# Study Guide: Antibody Substitutions Against an Acylphosphatase

Target, acylphosphatase from Enterococcus: MSQAVVKYRMNVAGVVQGVGFRYMTKILADELGINGTVKNEMDGSVTIEAVGNYQDMSLFIERVKASPAPYGRVDKFQIEKDTTIPDYTKFKVTY

Starting template, an antibody Fv with heavy chain (HC) and light chain (LC), each numbered sequentially from its own first residue: VH: QVQLVQSGAEVKKPGSSVKVSCKASGYTDDVETYNWVRQAPGQGLEWMGRILTVLPGADYNGKFKGRVTITADKSTSTAYMELSSLRSEDTAVYYCARRDDRLLAAAYWGQGTLVTVSS VL: DIVMTQTPLSLPVTPGEPASISCRSSKSLVNSNGIRYIYWYLQKPGQSPQLLIYQASKRASGVPDRFSGSGSGTDFTLKISRVEAEDVGVYYCAQGLGYPITFGGGTKVEIK

Every structure described here, and every statement about stronger or weaker binding, comes from computational prediction and not from a laboratory measurement.

## 1. HC P56D + LC G98T

Problem: The first mutant carries two substitutions. HC P56D places an acid in CDR-H2, and LC G98T adds a small polar side chain in CDR-L3. Does the pair help or hurt?

Solution: The double mutant is predicted to bind more tightly than the starting template. HC P56 makes only slight contact with target Y8 and Y54, whereas D56 forms a salt bridge with target K81. LC position 98 has no lasting contact with the target either before or after. The new pairing of opposite charges probably contributes, but the two substitutions are never tested apart, so neither can claim the gain alone. Both D56 and T98 are carried forward in the template.

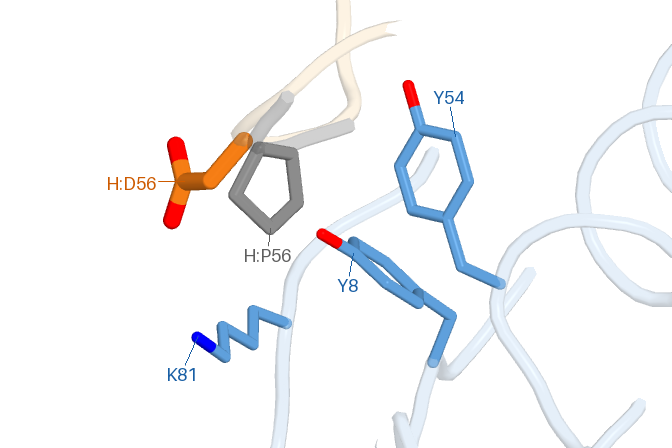
Close-up of HC P56D near target Y8, Y54 and K81, with the old side chain in gray, the new one in orange and the target's residues in blue. These views use one predicted model apiece and draw its polar contacts as dashes; some don't hold up in repeat predictions, and the text doesn't count them.

## 2. LC Y37L

Problem: Y37 lies in CDR-L1. What happens when this aromatic residue becomes leucine, which is nonpolar but has no ring?

Solution: The mutant is predicted to bind far more weakly, and the template is unchanged. In the template, LC Y37 lies against target R63. For L37 the model gives no reliable placement, so its new contacts cannot be read. A plausible reason is the loss of the aromatic ring that rests on R63, a surface that leucine does not replace.

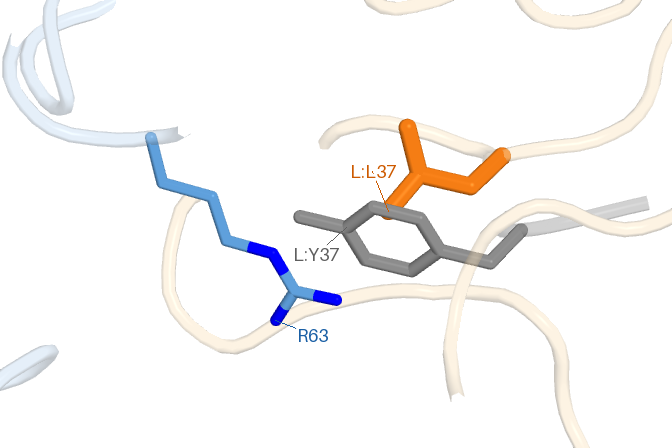
Close-up of LC Y37L and target R63.

## 3. HC D101H + LC Y37D

Problem: This mutant changes both chains. HC D101H swaps an acid for histidine in CDR-H3, while LC Y37D puts an acid in CDR-L1. How does the combination fare?

Solution: It underperforms the template in silico, so neither substitution is kept. HC D101 both packs against target K65 and forms a salt bridge with it; H101 keeps the packing but not the salt bridge. LC D37 gains a salt bridge with target R63 in place of the tyrosine's packing. HC V31 also loses its packing on K65. One likely cost is the missing negative charge opposite K65, though the mutant cannot show how much of the deficit belongs to each chain.

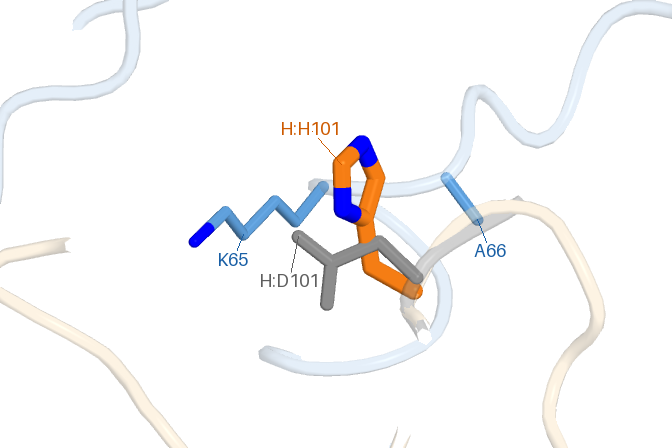
Close-up of HC D101H near target K65 and A66.

## 4. LC Y37K

Problem: Position 37 of the light chain is changed again, this time alone and to lysine, a long and positively charged residue. Is that tolerated?

Solution: The substitution is predicted to be severely harmful, and Y37 stays in the template. The tyrosine's packing on target R63 is the contact at stake, and the model offers no trustworthy position for K37. Besides lacking the ring, lysine has the same charge as R63, so repulsion is a reasonable inference.

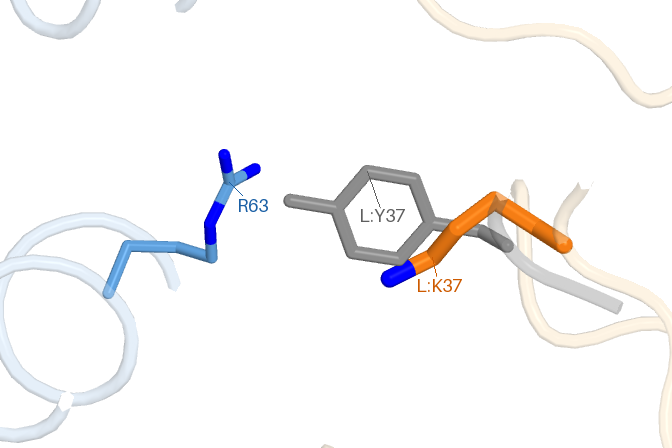
Close-up of LC Y37K and target R63.

## 5. HC R50P + LC L97S

Problem: HC R50P replaces a charged CDR-H2 residue with proline, and LC L97S trims a CDR-L3 side chain to a small polar one. What is the combined effect?

Solution: Predicted affinity decreases, and the template keeps R50 and L97. HC R50 has a hydrogen bond to target S58 and a salt bridge with target E62; P50 has neither and only grazes Y54. LC S97 retains the hydrogen bond that the backbone at this position makes to target R63. Elsewhere, HC D56 gains a backbone hydrogen bond to Y8 and LC Y99 gains packing on Q55, but HC A58 loses its backbone hydrogen bond to Y54 and LC Y99 its hydrogen bond to E62. The uncharged proline leaves E62 without its partner at position 50, which may explain much of the drop, although the L97S share remains unknown.

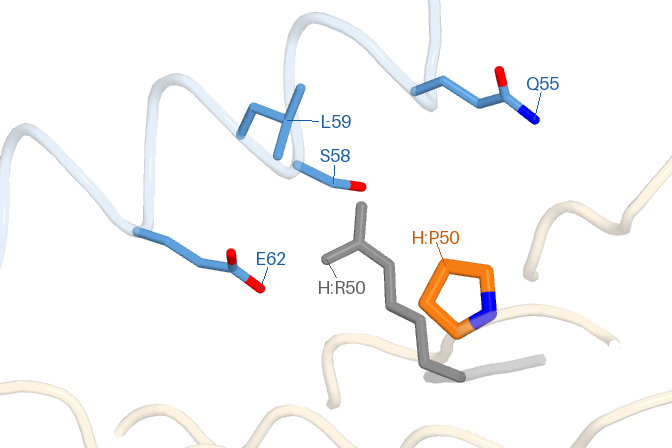
Close-up of HC R50P near target S58, L59 and E62.

## 6. HC L52F + HC G57P

Problem: Both substitutions fall in CDR-H2. L52F enlarges a nonpolar side chain, and G57P exchanges the most flexible residue for a rigid one. Can the loop absorb them?

Solution: The double mutant comes out far behind in the prediction, and the template does not change. HC L52 packs on target S58, I61 and E62, while the backbone of HC G57 hydrogen-bonds to target Y54. Neither F52 nor P57 is placed with confidence, so no replacement contacts can be described. Extra bulk at 52 or lost flexibility at 57 could each be to blame, and this mutant does not tell them apart.

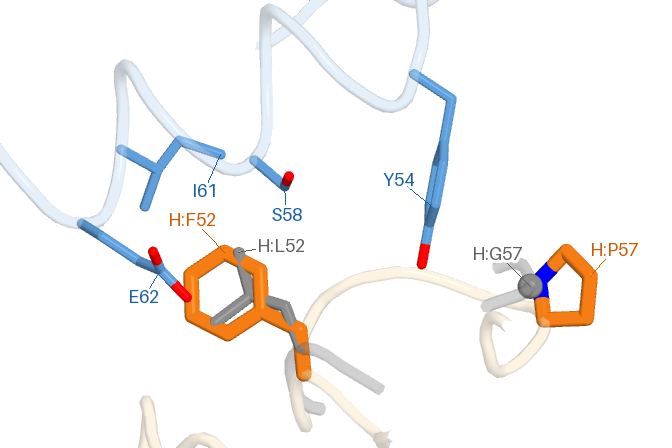
Close-up of HC L52F and HC G57P near target Y54, S58, I61 and E62.

## 7. HC R50D

Problem: HC position 50 in CDR-H2 now receives aspartate on its own, which reverses the side chain's charge. What should follow?

Solution: The mutant is predicted to bind far more weakly, so R50 remains. The template's arginine hydrogen-bonds to target S58 and pairs its charge with target E62. D50 has no dependable predicted position. The likely problem is that two negative charges, D50 and E62, would be brought together where opposite charges had attracted.

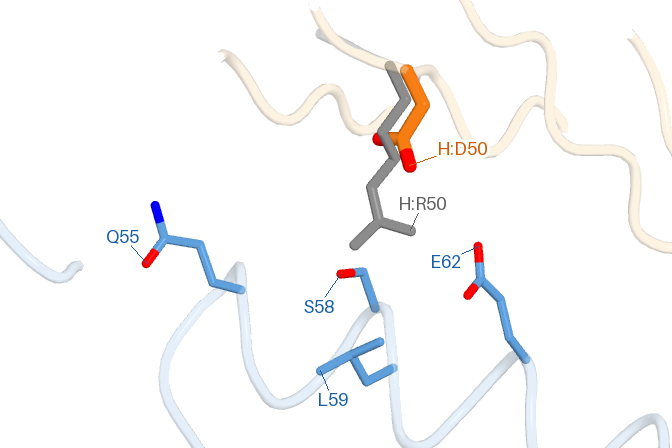
Close-up of HC R50D, with the mutant laid onto the template's pose, near target S58, L59 and E62.

## 8. HC D59N

Problem: In CDR-H2, D59N keeps nearly the same size and shape but removes a negative charge. Is so small a substitution harmless?

Solution: It is predicted to be harmful, and D59 stays. N59 still packs on target Y54 and Q55 and even adds a hydrogen bond to S58. LC Y37 gains a hydrogen bond to R63, and LC Y99 exchanges its hydrogen bond to E62 for one to S58. Against this, HC V31 loses its packing on K65 and HC R50 its hydrogen bond to S58. The contacts at position 59 do not explain the result; the lost charge may matter, but no charged partner for it is seen.

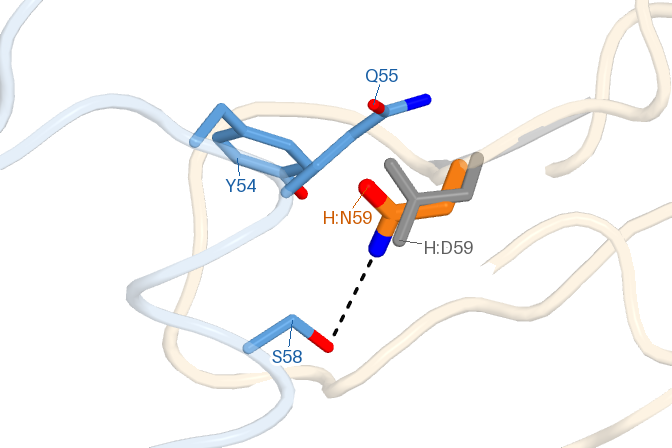
Close-up of HC D59N near target Y54, Q55 and S58.

## 9. HC L55V

Problem: L55V shortens a nonpolar side chain in CDR-H2 without changing its character. Does the difference in size count?

Solution: The mutant underperforms the template in silico, and L55 is retained. HC L55 packs on target Y8, Y54, S58 and I61, but V55 reaches only Y8 and Y54. The smaller side chain probably leaves the helix residues S58 and I61 less well covered.

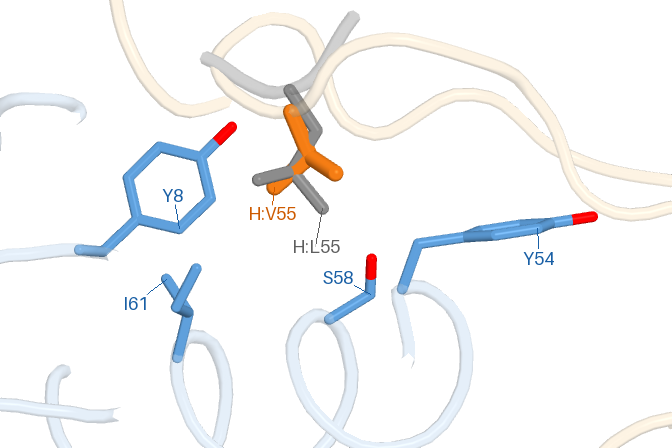
Close-up of HC L55V near target Y8, Y54, S58 and I61.

## 10. HC L52E

Problem: HC position 52 in CDR-H2 returns, now as a single substitution to glutamate. Can an acid take leucine's place?

Solution: Predicted affinity falls sharply, and L52 is kept. The leucine packs on target S58, I61 and E62, whereas E52 has no pose that can be trusted. A negative charge is a poor match for nonpolar I61 and for E62, which is itself acidic, so the clash in character is a sensible inference.

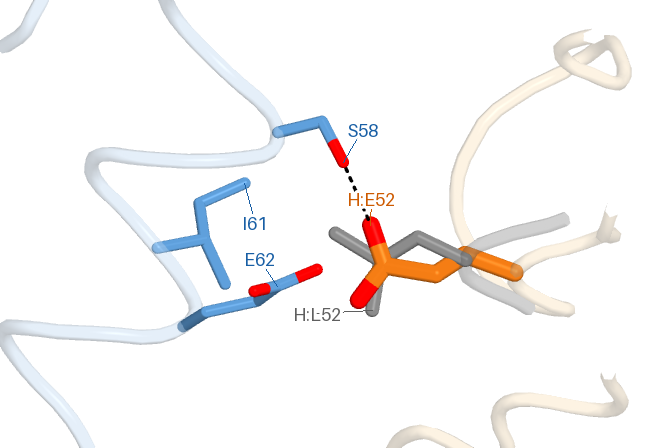
Close-up of HC L52E near target S58, I61 and E62.

## 11. HC D59Y

Problem: HC D59 is replaced once more, this time by tyrosine, which is large, aromatic and uncharged. Could a ring do better in this part of CDR-H2?

Solution: No: the mutant is predicted to bind far more weakly, and the template keeps D59. Y59 still packs on target Y54 and Q55 and adds a hydrogen bond to Q55, while the backbone of HC V54 gains one to Y8. The losses are HC V31's packing on K65 and the backbone hydrogen bond from HC A58 to Y54. These changes do not account for so large a drop. Tyrosine's bulk may strain the loop, but that is only a possibility.

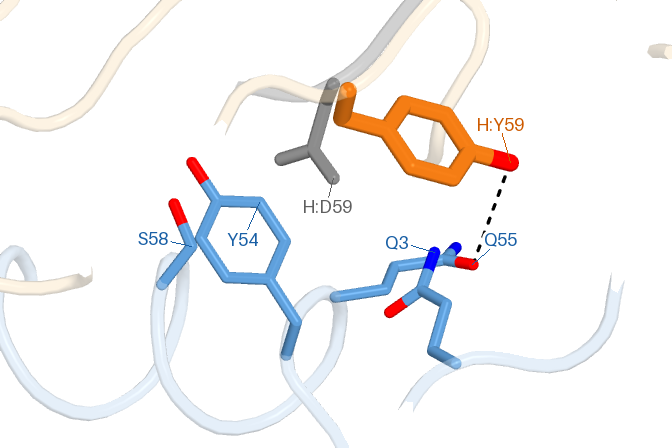
Close-up of HC D59Y near target Y54, Q55 and S58.

## 12. HC V31I

Problem: V31I adds a little nonpolar bulk in CDR-H1. Does the larger side chain pay off?

Solution: The substitution is predicted to be harmless, with binding about the same, so the template stays with V31. Valine packs on target K65 and F77; isoleucine keeps both and also touches I79. The two side chains are close in size and equally nonpolar, which fits the near tie, and the added contact brings no clear predicted benefit.

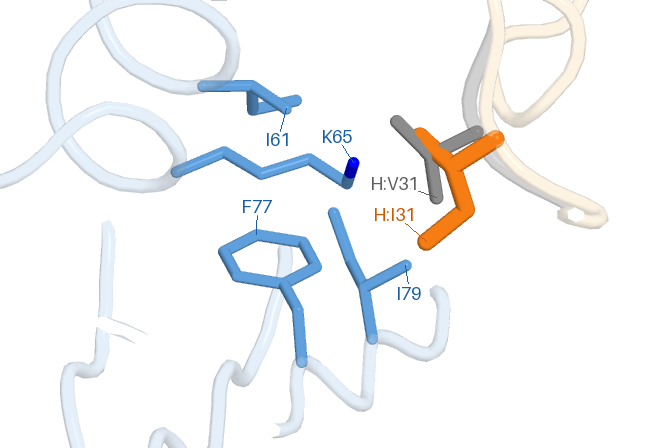
Close-up of HC V31I near target K65, F77 and I79.

## 13. LC N33L

Problem: N33L turns a polar CDR-L1 residue into a nonpolar one. Is this a good trade?

Solution: The mutant outperforms the template in silico, and L33 joins D56 and T98 in the template. LC N33 packs only on target M24, while L33 packs on M24, I27 and P68. Nearby, LC N31 gains packing and a hydrogen bond with target E31, and LC Y37 gains a hydrogen bond to R63. The likely reason is that leucine suits these nonpolar neighbors better than asparagine does.

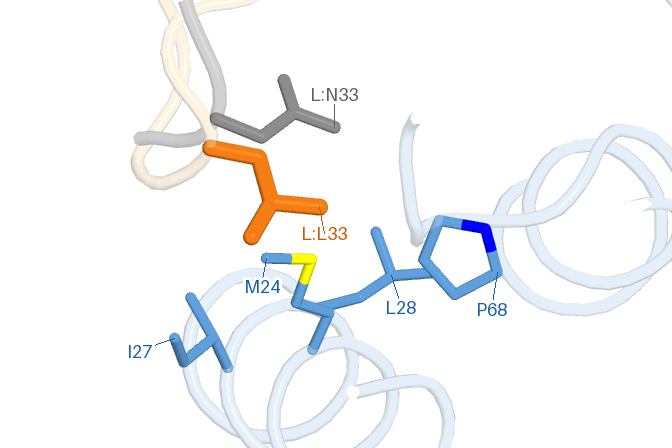
Close-up of LC N33L near target M24, I27 and P68.

## 14. HC R50K

Problem: HC position 50 in CDR-H2 is changed from arginine to lysine, so the positive charge stays but the side chain differs. Does it matter which one is there?

Solution: The mutant comes out ahead in the prediction, and K50 enters the template beside D56, T98 and L33. Lysine repeats the arginine's contacts, a hydrogen bond to target S58 and a salt bridge with target E62. The only listed gain is LC S32 packing on target E31. Keeping the positive charge explains why the substitution is tolerated, but the contacts do not show why lysine should be better.

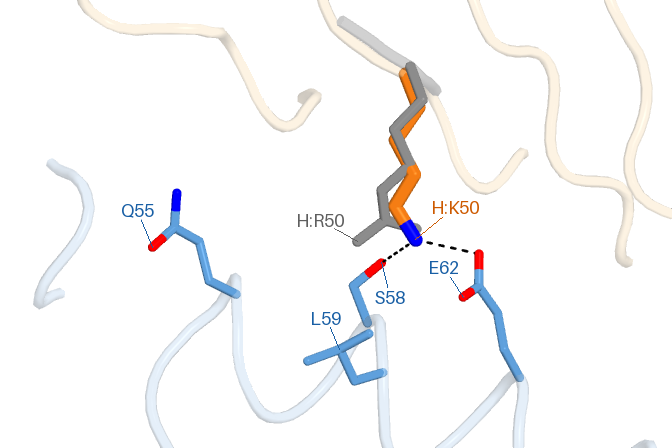
Close-up of HC R50K near target S58, L59 and E62.

## 15. HC D29E + HC R99Y

Problem: D29E lengthens an acid in CDR-H1, and R99Y replaces a positive charge with an aromatic ring in CDR-H3. What does the pair do?

Solution: It is predicted to bind more weakly, and the template is unchanged. HC E29 keeps the salt bridge with target K65. HC Y99 still packs on target E62 but loses the arginine's salt bridge. Around them, HC T33 loses its hydrogen bond to E62 and HC K50 its hydrogen bond to S58, while HC V31 gains packing on I61 and LC Y99 a hydrogen bond to S58. LC S32 trades packing on E31 for a hydrogen bond. The lost charge pairing with E62 is the likelier cause, though the two substitutions are not separated.

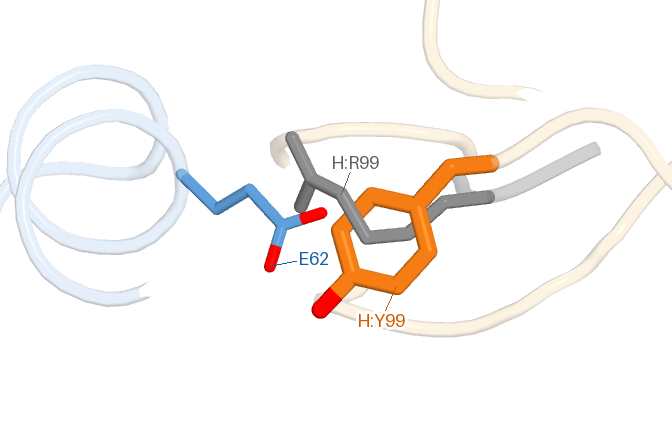
Close-up of HC R99Y and target E62.

## 16. LC Y37N

Problem: LC position 37 in CDR-L1 is now given asparagine, which is polar like tyrosine's hydroxyl but small and without a ring. Is polarity enough?

Solution: Predicted affinity decreases, and Y37 remains. The template's tyrosine both packs on target R63 and hydrogen-bonds to it; N37 keeps only the hydrogen bond. LC N31 loses its packing and hydrogen bond with E31, while LC S32 gains a hydrogen bond to E31 and LC L33 packs on L28. The missing aromatic surface against R63 is again a likely factor.

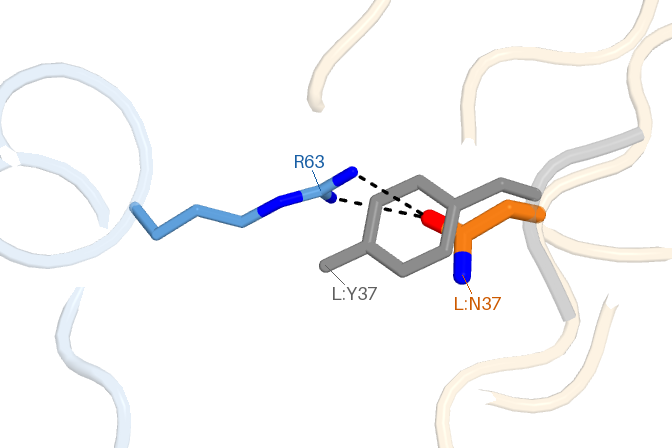
Close-up of LC Y37N and target R63.

## 17. LC Y99K

Problem: Y99K swaps an aromatic residue in CDR-L3 for a long, positively charged one. Does the new charge find a use?

Solution: The mutant underperforms the template in silico, so Y99 stays. LC Y99 packs on target L59 and hydrogen-bonds to target E62. K99 still packs on L59, but its side chain hydrogen-bonds to the backbone of Q55 instead, and no salt bridge with E62 appears. HC K50 also loses its hydrogen bond to S58, and LC S32 its backbone hydrogen bond to E31. Tyrosine, both aromatic and polar, probably suits this mixed site better than lysine.

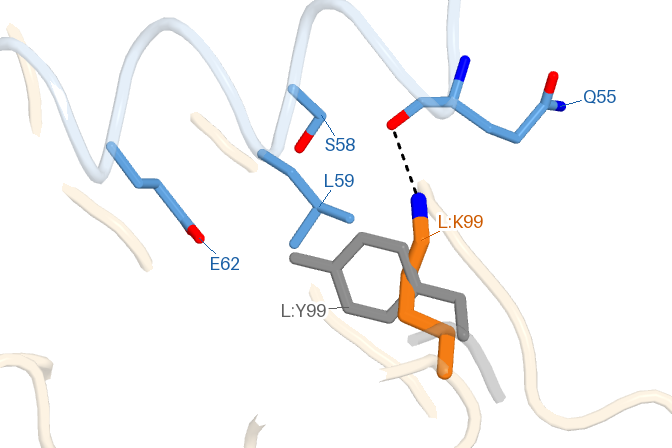
Close-up of LC Y99K near target Q55, L59 and E62.

## 18. LC I38L

Problem: I38L exchanges one nonpolar CDR-L1 residue for another of equal size. Should the interface notice?

Solution: The substitution is predicted to be neutral, and I38 is kept. Neither side chain has a lasting contact with the target, so a near tie is unsurprising for such similar residues.

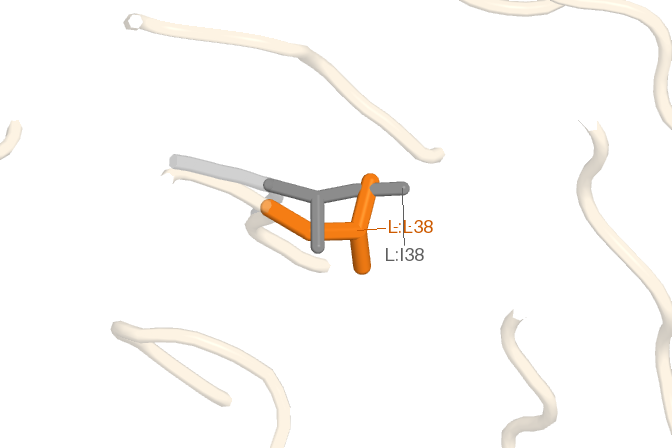
Close-up of LC I38L, with no target residue close enough to be drawn.

## The final template

The best design combines HC R50K and P56D with LC N33L and G98T, and is predicted to bind far more tightly than the start.

Final sequence: VH: QVQLVQSGAEVKKPGSSVKVSCKASGYTDDVETYNWVRQAPGQGLEWMGKILTVLDGADYNGKFKGRVTITADKSTSTAYMELSSLRSEDTAVYYCARRDDRLLAAAYWGQGTLVTVSS VL: DIVMTQTPLSLPVTPGEPASISCRSSKSLVNSLGIRYIYWYLQKPGQSPQLLIYQASKRASGVPDRFSGSGSGTDFTLKISRVEAEDVGVYYCAQGLTYPITFGGGTKVEIK

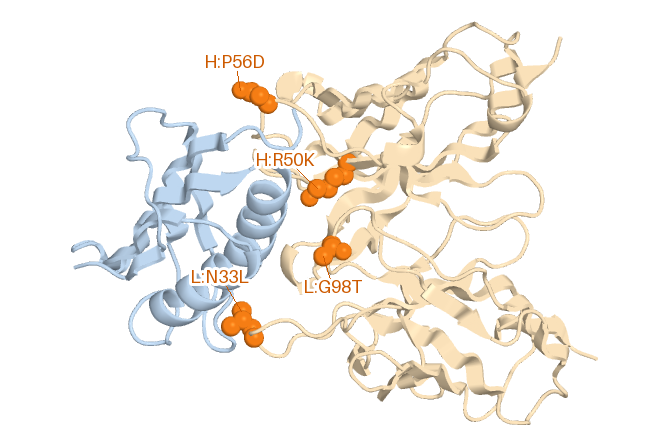
The whole final complex, with the target in pale blue, the binder in pale orange and the side chains that differ from the start as orange spheres.

## What this target wants from a binder

The predictions favor a binder that matches charge along the target's helix and fills the nonpolar spots beside it. HC position 50 should be positive, opposite E62: lysine is preferred to arginine, and aspartate is strongly disfavored. HC R99 probably serves the same acid, and HC D101 probably answers K65, but both were tested only in pairs. An acid at HC 56 can reach K81, though its benefit is not separated from that of LC G98T.

HC 52 and 55 call for leucine. Glutamate at 52 and the shorter valine at 55 are both disfavored, and phenylalanine at 52 is doubtful because it was tried only with G57P. HC 31 accepts valine or isoleucine equally. HC 59 favors aspartate over asparagine or tyrosine, for reasons the contacts leave open.

On the light chain, leucine at 33 suits M24, I27 and P68. Position 37 favors tyrosine against R63: leucine, lysine and asparagine all lose ground alone, as does aspartate in a pair. Tyrosine is also preferred to lysine at 99, beside L59 and E62. Above all, avoid placing a charge beside its like, and do not assume that one retained or added hydrogen bond makes up for lost packing.